User: What is the target?

Expert: It is a bacterial winged helix-turn-helix transcriptional regulator, or possibly one domain of it. Its site combines a helical surface with neighbouring strands and loops.

User: The target sequence is: MTKSLVEKVYTYNKALSEPQRIKMMKIICSTEENTICVSDIARILNISQPAATKHLKILCDAGFIKRKRIGSNVFYTEDIATIEDYKKVLEYSFVQGFKPCRFGYDCDNCPYKETCA
The starting minibinder is: NHNIELIDSMIAYFEEAMKSASKKDADNLDDVVDFALNLKGQVKNGDKLTVYGIKSQVLALIDLLFDDEADKIKYKSGVIEIAQAHIAKYGPNQ

Computed backbone of the complex, before any changes:
């Protein structure tokens, strides 16, 4: 995750912008490794297993959780490094990291979007 | 257990499909395989999953994971055919 500050904040916040995904993070972070499968999450949150799977994929794709296949079971654990990066990126951005735009806030025509801070 | 055989047939179908799929489709198909493995674990643990329940959940996941309508139709058709063949072999019992 060495992308622009704006892109990093967006990517992380988008993954966490759904209440069910926040509840999934709470469940995963508060349980032991290799104990939580999709059926457990679906049962606890009262949603379908396919819906839980899609939410879990969104969290995995953003890096907040990892999945681990053990036999016929797929378990989920939090990724501490990504959670720490999220905390740092969010704090830094609003404290000092966002800079005055050097392109007049014309984002549609901006050549600097990959390095925008 | 006949439903283990059903799930294994679906896994084999998706694993074969991954060999010729785009990188994005192969990633989605791997998630479907993992989902089917979790269903298999549920059956092994004594959960009461029917042929219809297994089929409907896999079809729903395909709709949720894939964006391309042609891909959805292709993969769902494969699942439907596998379920139909299973019912033809063992009857419609749940």
């Amino acid at each position: 995750m060495t992308k622009s500050l704006v892109e990093k904040v967006y990517t992380y916040n988008k993954a966490l912008s759904e209440p069910q995904r926040i509840k999934m993070m709470k469940i995963i972070c508060s349980t032991e490794e290799n104990t939580i499968c999709v059926s457990d999450i679906a049962r606890i949150l009262n949603i379908s297993q396919p819906a839980a799977t899609k939410h879990l994929k969104i969290l995995c794709d953003a890096g907040f959780i990892k999945r681990k296949r053990i036999g016929s079971n797929v378990f989920y654990t939090e990724d501490i490094a990504t959670i720490e990066d999220y905390k740092k990126v969010l704090e830094y951005s609003f404290v000092q990291g966002f800079k005055p735009c050097r392109f007049g806030y014309d984002c549609d025509n901006c050549p600097y979007k990959e390095t925008c801070a | 257990n006949h439903n283990i055989e059903l799930i294994d047939s679906m896994i084999a179908y998706f694993e074969e499909a991954m060999k010729s799929a785009s990188k994005k489709d192969a990633d989605n198909l791997d998630d479907v395989v993992d989902f089917a493995l979790n269903l298999k674990g549920q059956v092994k643990n004594g959960d009461k999953l029917t042929v219809y329940g297994i089929k409907s959940q896999v079809l729903a996941l395909i709709d949720l994971l894939f964006d391309d309508e042609a891909d959805k139709i292709k993969y769902k058709s494969g699942v439907i055919e596998i379920a139909q063949a299973h019912i033809a072999k063992y009857g419609p019992n749940q």
How do they meet?

Expert: The structures and outcomes here are all computed rather than measured, so every effect on binding is a prediction. The binder uses its second and third helices. Its aspartates face target Lys57, Arg67 and Arg69, while its Phe35, Leu61 and Leu64 gather around target Pro50.

User: Is binding enhanced by swapping binder lysine 44 to glutamate and alanine 60 to glutamate?

Expert: Yes, it is predicted to be enhanced, and this candidate becomes the incumbent, the design to beat. On helix 2, Glu44 hydrogen bonds to target Ser72, which lysine only grazes. On helix 3, Glu60 keeps alanine's contact with target Pro50 and adds a hydrogen bond to target Ser48. Carboxylates suit serine hydroxyls, but either swap could be responsible.

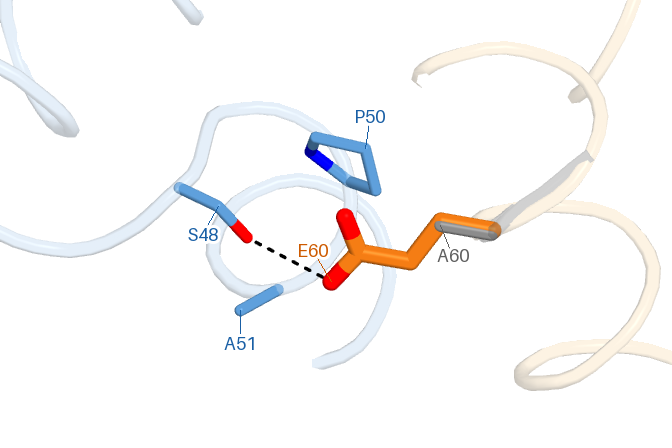
Alanine 60 to glutamate, with the old side chain gray, the new one orange, and target Ser48, Pro50 and Ala51 blue. These views use one predicted model apiece and draw its polar contacts as dashes; a bond that most other predictions lack is treated as absent in the text.

User: Give a verdict on asparagine 28 to aspartate with aspartate 30 to glutamate: tighter, looser or the same?

Expert: About the same, as modelled, so the incumbent stays. On helix 2, position 28 goes from brushing target Lys57 to forming a salt bridge with it, while binder Asp27 loses its own bridge there. Glu30 gives up aspartate's bridges to target Arg67 and Arg69.

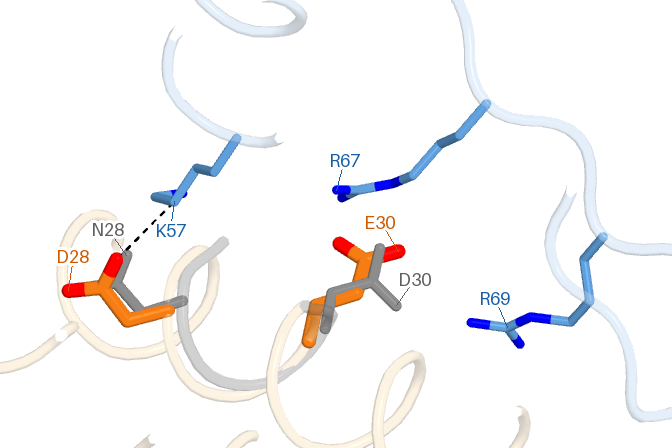
Aspartate 30 to glutamate and asparagine 28 to aspartate, with target Lys57, Arg67 and Arg69.

User: Does aspartate 30 to tryptophan favour binding or disfavour it?

Expert: Neither, the prediction suggests, and the swap is dropped. Tryptophan finds no lasting contact to replace the bridges to target Arg67 and Arg69. Those may be dispensable because binder Asp34 pairs with the same arginines.

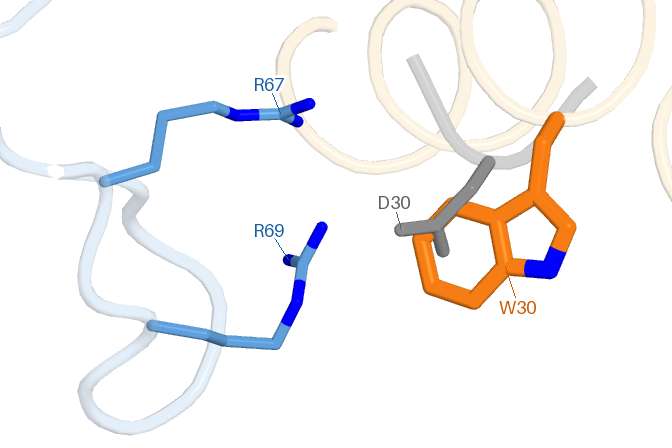
Aspartate 30 to tryptophan, with target Arg67 and Arg69.

User: How would you describe the impact of asparagine 38 to aspartate plus glutamine 57 to glutamate?

Expert: Negligible in the prediction, so neither is kept. On helix 2, Asp38 still touches target Val38 but loses asparagine's packing and backbone hydrogen bond with target Val74. On helix 3, Glu57 rests against target Pro50 as glutamine does. The contacts do not explain why the loss costs so little.

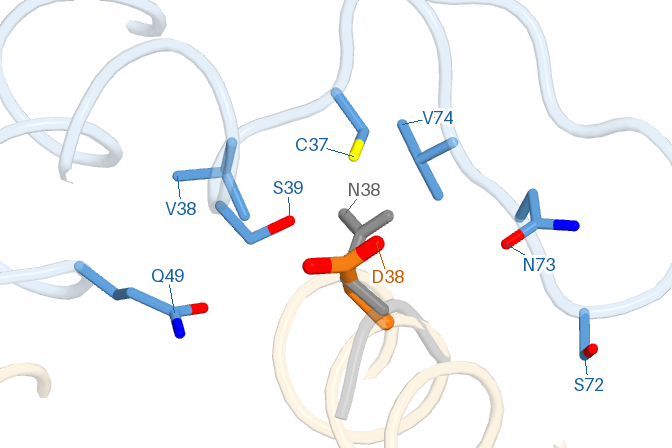
Asparagine 38 to aspartate, with target residues including Val38, Gln49 and Val74.

User: Is binding lower or higher after aspartate 31 to alanine?

Expert: Higher, by prediction, making this the incumbent. This helix 2 position keeps its packing against target Lys57 while giving up salt bridges to target Lys57 and Arg67. Lost contacts do not explain a gain, but perhaps stripping water from the aspartate costs more than its bridges repay.

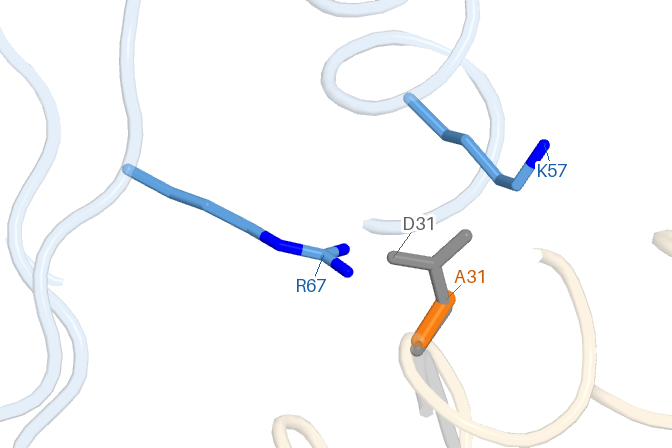
Aspartate 31 to alanine, with target Lys57 and Arg67.

User: Would ordering asparagine 38 to methionine with glutamate 60 to tryptophan give me a better binder?

Expert: No, a far worse one is expected, so the incumbent stands. Met38 touches target Val38 and Gln49 but lacks the hydrogen bond to the target's Val74 backbone. Trp60 lies against target Ser48 and Pro50 without glutamate's hydrogen bond. Packing seems a poor substitute for these polar contacts, though the two effects cannot be separated.

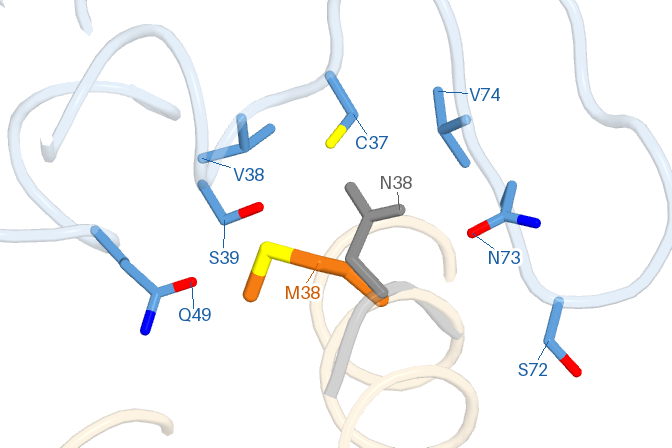
Asparagine 38 to methionine, with target residues including Val38, Gln49 and Val74.

User: Is binding enhanced by glutamate 44 to methionine?

Expert: No, predicted binding is essentially unaltered, and glutamate stays. Methionine only skims target Ser72, so the lost hydrogen bond seems to matter little. That hints that binder Glu60 contributes more to the first candidate's gain.

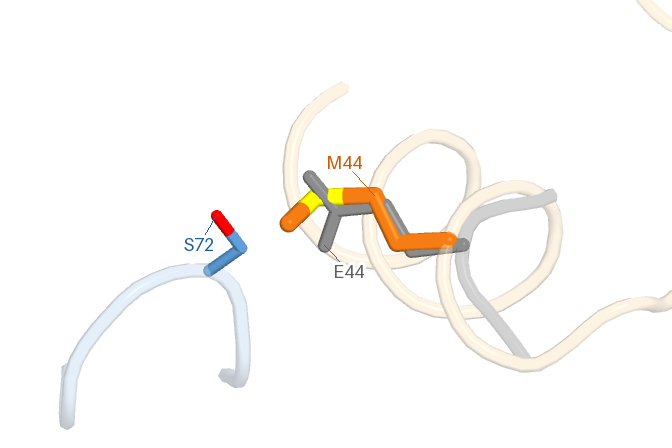
Glutamate 44 to methionine, with target Ser72.

User: Tighter, looser or the same for aspartate 34 to threonine with leucine 64 to phenylalanine?

Expert: Much looser, as computed, and both are discarded. On helix 2, Thr34 still meets target Val74 but loses the salt bridges to target Arg67 and Arg69. On helix 3, Phe64 adds contact with target Ala51 but loses a backbone hydrogen bond to target Lys54. Removing charge beside the arginines is a plausible cause, though the bulky ring may contribute.

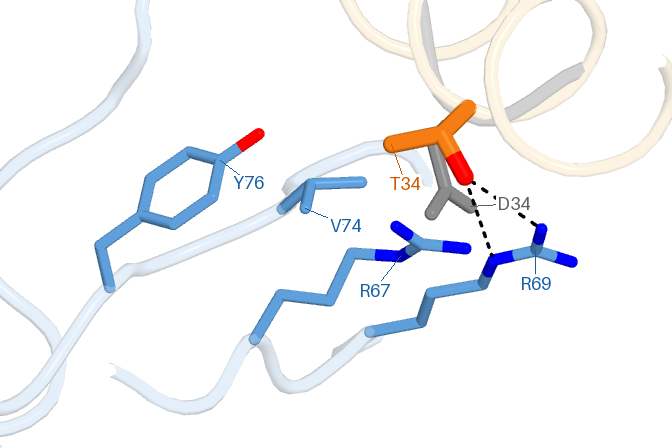
Aspartate 34 to threonine, with target Arg67, Arg69, Val74 and Tyr76.

User: Does aspartate 30 to tryptophan with leucine 65 to glutamine favour binding or disfavour it?

Expert: It disfavours it in the prediction, leaving the incumbent in place. Trp30 again forfeits the arginine bridges. On helix 3, Leu65 packs against target Lys54, whereas glutamine hardly reaches it. Since Trp30 alone is neutral on an earlier incumbent, suspicion falls on losing leucine's nonpolar contact.

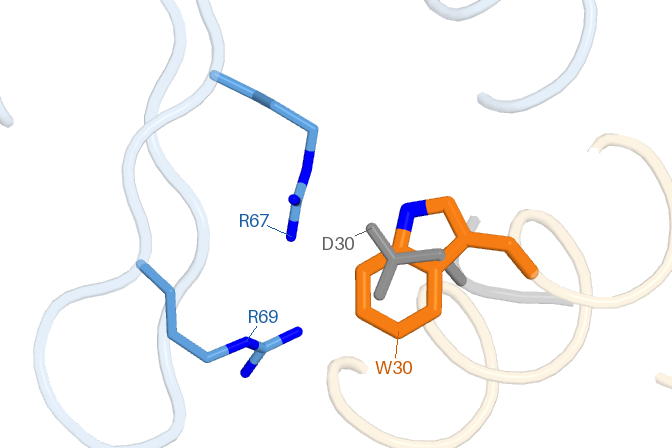
Aspartate 30 to tryptophan, with target Arg67 and Arg69.

User: What is the impact of alanine 31 to isoleucine plus phenylalanine 35 to glutamate?

Expert: Strongly negative, as modelled, so neither carries forward. Ile31 reaches target Arg67 as well as Lys57. On helix 2, Glu35 replaces the ring's packing against target Gln49, Pro50 and Thr53 with hydrogen bonds to Gln49 and Thr53. Burying a charge there may be costly, although isoleucine could also crowd its neighbours.

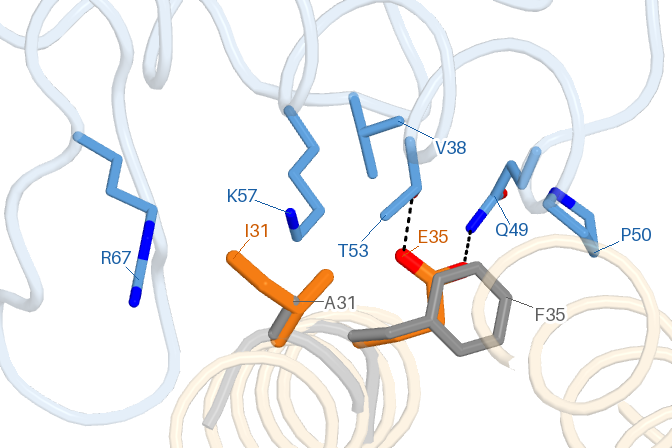
Phenylalanine 35 to glutamate and alanine 31 to isoleucine, with target residues including Gln49, Pro50, Thr53 and Lys57.

User: Is binding lower or higher after asparagine 38 to phenylalanine and lysine 40 to arginine?

Expert: Lower, by prediction, and the incumbent holds. Phe38 touches target Val38, Ser39 and Gln49 but cannot hydrogen bond to the target's Val74 backbone. Nearby on helix 2, Arg40 loses lysine's contact with target Ser72. Since aspartate is tolerated at binder position 38 without that bond, bulk there may be the larger problem, though Arg40 could share the blame.

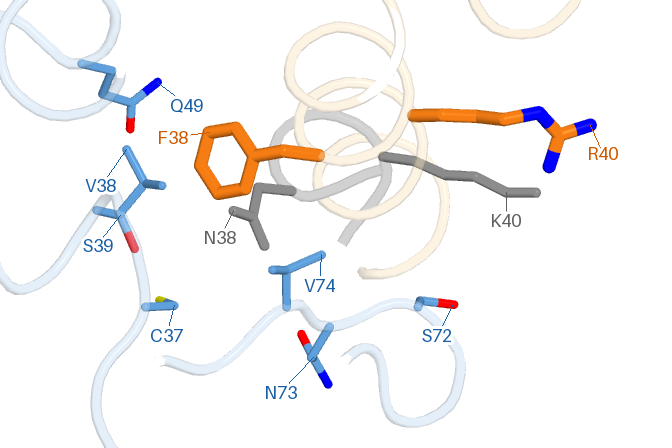
Asparagine 38 to phenylalanine and lysine 40 to arginine, with target residues including Val38, Ser39, Ser72 and Val74.

User: Would ordering phenylalanine 35 to leucine give me a better binder?

Expert: Yes, a better binder is predicted, and it becomes the incumbent. Leucine keeps the packing against target Gln49 and Pro50 and lets go of target Thr53. A smaller side chain that is still nonpolar may fit more comfortably against this target helix.

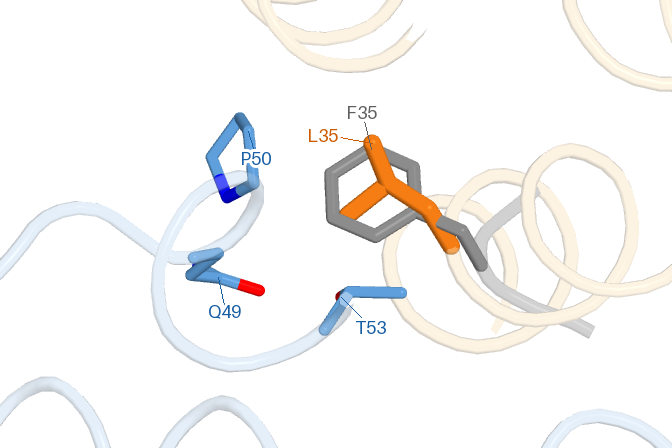
Phenylalanine 35 to leucine, with target Gln49, Pro50 and Thr53.

User: Is binding enhanced by aspartate 30 to tyrosine?

Expert: No, computed binding is essentially unaltered, so aspartate remains. Tyrosine lies against target Arg67 and Arg69 instead of forming salt bridges, and a backbone hydrogen bond to Arg69 persists. Charge again appears optional here.

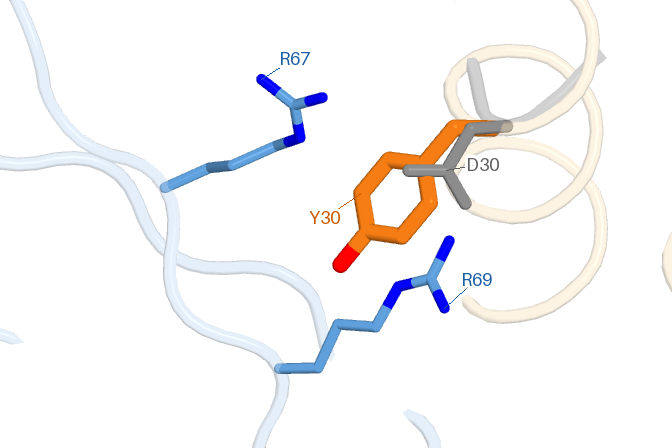
Aspartate 30 to tyrosine, with target Arg67 and Arg69.

User: Your verdict on leucine 65 to phenylalanine: tighter, looser or the same?

Expert: Looser, as modelled, so leucine stays. The ring keeps the contact with target Lys54 and adds target Lys57. Extra contact does not explain a decline, but a rigid ring may fit poorly between those lysines.

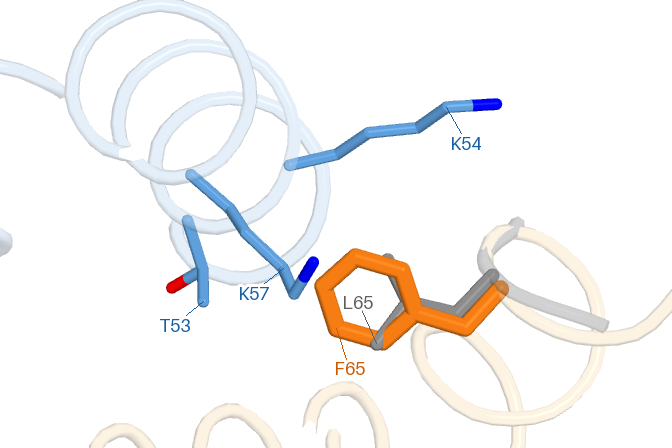
Leucine 65 to phenylalanine, with target Thr53, Lys54 and Lys57.

User: Does leucine 35 to tyrosine favour binding or disfavour it?

Expert: It is predicted to disfavour it heavily, and the swap is rejected. Tyrosine touches target Val38 and Thr53 in addition to leucine's partners, target Gln49 and Pro50. Its size and partly buried hydroxyl may both be liabilities, consistent with leucine outdoing phenylalanine.

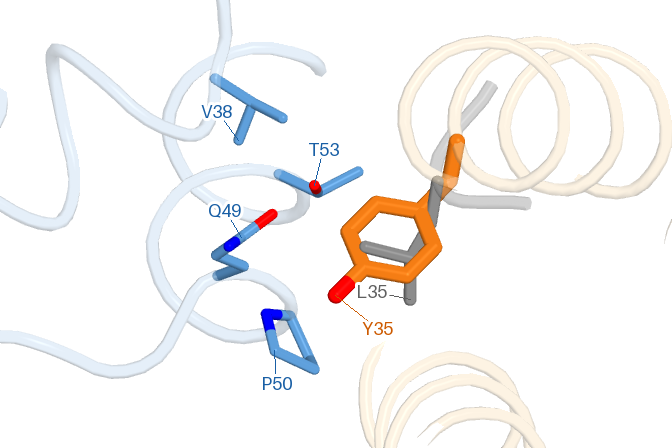
Leucine 35 to tyrosine, with target Val38, Gln49, Pro50 and Thr53.

User: How would you describe the impact of valine 32 to leucine with proline 92 to alanine?

Expert: Negligible, by prediction, and the incumbent is unchanged. Position 32 is on helix 2 and position 92 is in a loop, and neither keeps in contact with the target before or after.

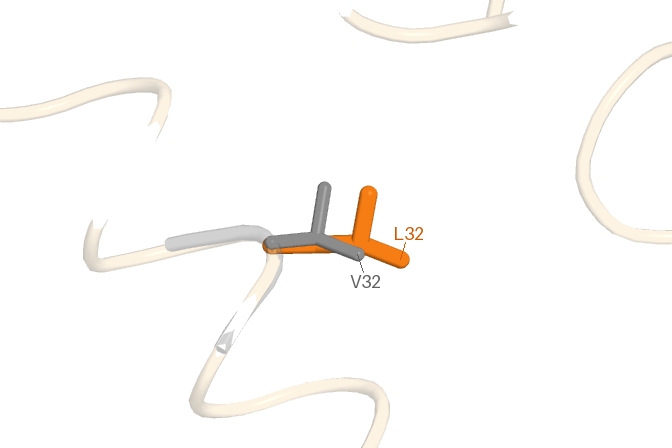
Valine 32 to leucine, with no target residue near enough to draw.

User: Is binding lower or higher after leucine 37 to alanine and glutamate 60 to alanine?

Expert: Much lower, as computed, so both are set aside. On helix 2, Leu37 packs against target Arg69 and Val74, whereas alanine touches only target Ser72. Ala60 keeps target Pro50 but loses the hydrogen bond to target Ser48. Binder Asp30 also loses its backbone hydrogen bond to target Arg69. Either swap, or both, could account for the drop.

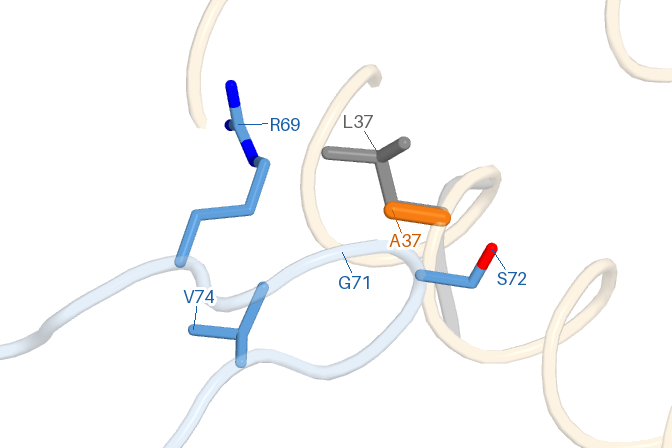
Leucine 37 to alanine, with target Arg69, Gly71, Ser72 and Val74.

User: Would ordering glutamate 44 to methionine on the present incumbent give me a better binder?

Expert: No, an equivalent one is expected, so glutamate is retained. The side chain's hydrogen bond to target Ser72 disappears again. This time binder Gly41 bonds to that serine backbone to backbone, which may compensate.

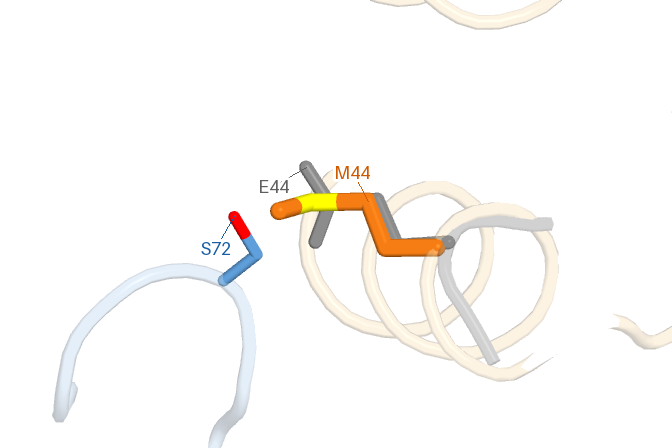
Glutamate 44 to methionine, with target Ser72.

User: Is binding enhanced by aspartate 27 to asparagine with leucine 65 to tyrosine?

Expert: No, predicted binding is greatly diminished, and neither is adopted. Position 27, on helix 2, only grazes target Lys57 either way. Tyr65 spreads from target Lys54 onto Thr53 and Lys57 and hydrogen bonds to the Thr53 backbone. These added contacts do not explain the loss, but phenylalanine's result at position 65 makes the ring the likelier cause.

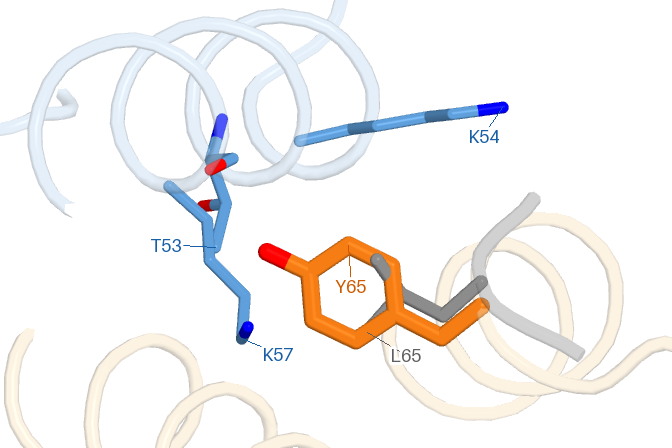
Leucine 65 to tyrosine, with target Thr53, Lys54 and Lys57.

User: Which candidate is best overall?

Expert: The one carrying lysine 44 to glutamate, alanine 60 to glutamate, aspartate 31 to alanine and phenylalanine 35 to leucine. It is predicted to bind far better than the start, and its interface is modelled with confidence.

Its sequence is: NHNIELIDSMIAYFEEAMKSASKKDADNLDAVVDLALNLKGQVENGDKLTVYGIKSQVLELIDLLFDDEADKIKYKSGVIEIAQAHIAKYGPNQ

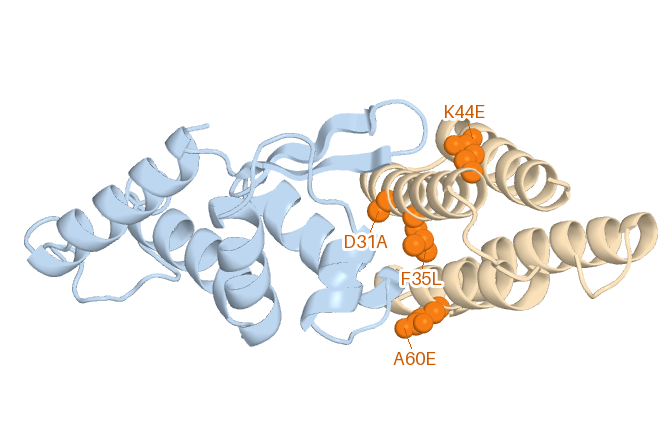
The whole final complex, with the target pale blue, the binder pale orange and side chains that differ from the start as orange spheres.

User: What does this target want from a binder?

Expert: The predictions favour medium-sized nonpolar side chains against the target's helical surface: binder Leu35 on target Gln49 and Pro50, and binder Leu65 on target Lys54. Binder Leu61 and Leu64 complete that patch, and alanine is preferred to aspartate at binder position 31.

Toward the strands, they favour binder Asp34 pairing with target Arg67 and Arg69, binder Leu37 covering target Arg69 and Val74, and a small polar residue at binder position 38. Binder Glu60 supplies a hydrogen bond to target Ser48. These four preferences come from paired swaps, so they are less certain. Binder positions 30 and 44 appear tolerant.

The predictions argue against aromatic rings at binder positions 35 and 65 and, more tentatively, against charge at 35, glutamine at 65 and bulk at 38. On this surface, a side chain that fits seems to be worth more than one that touches extra residues.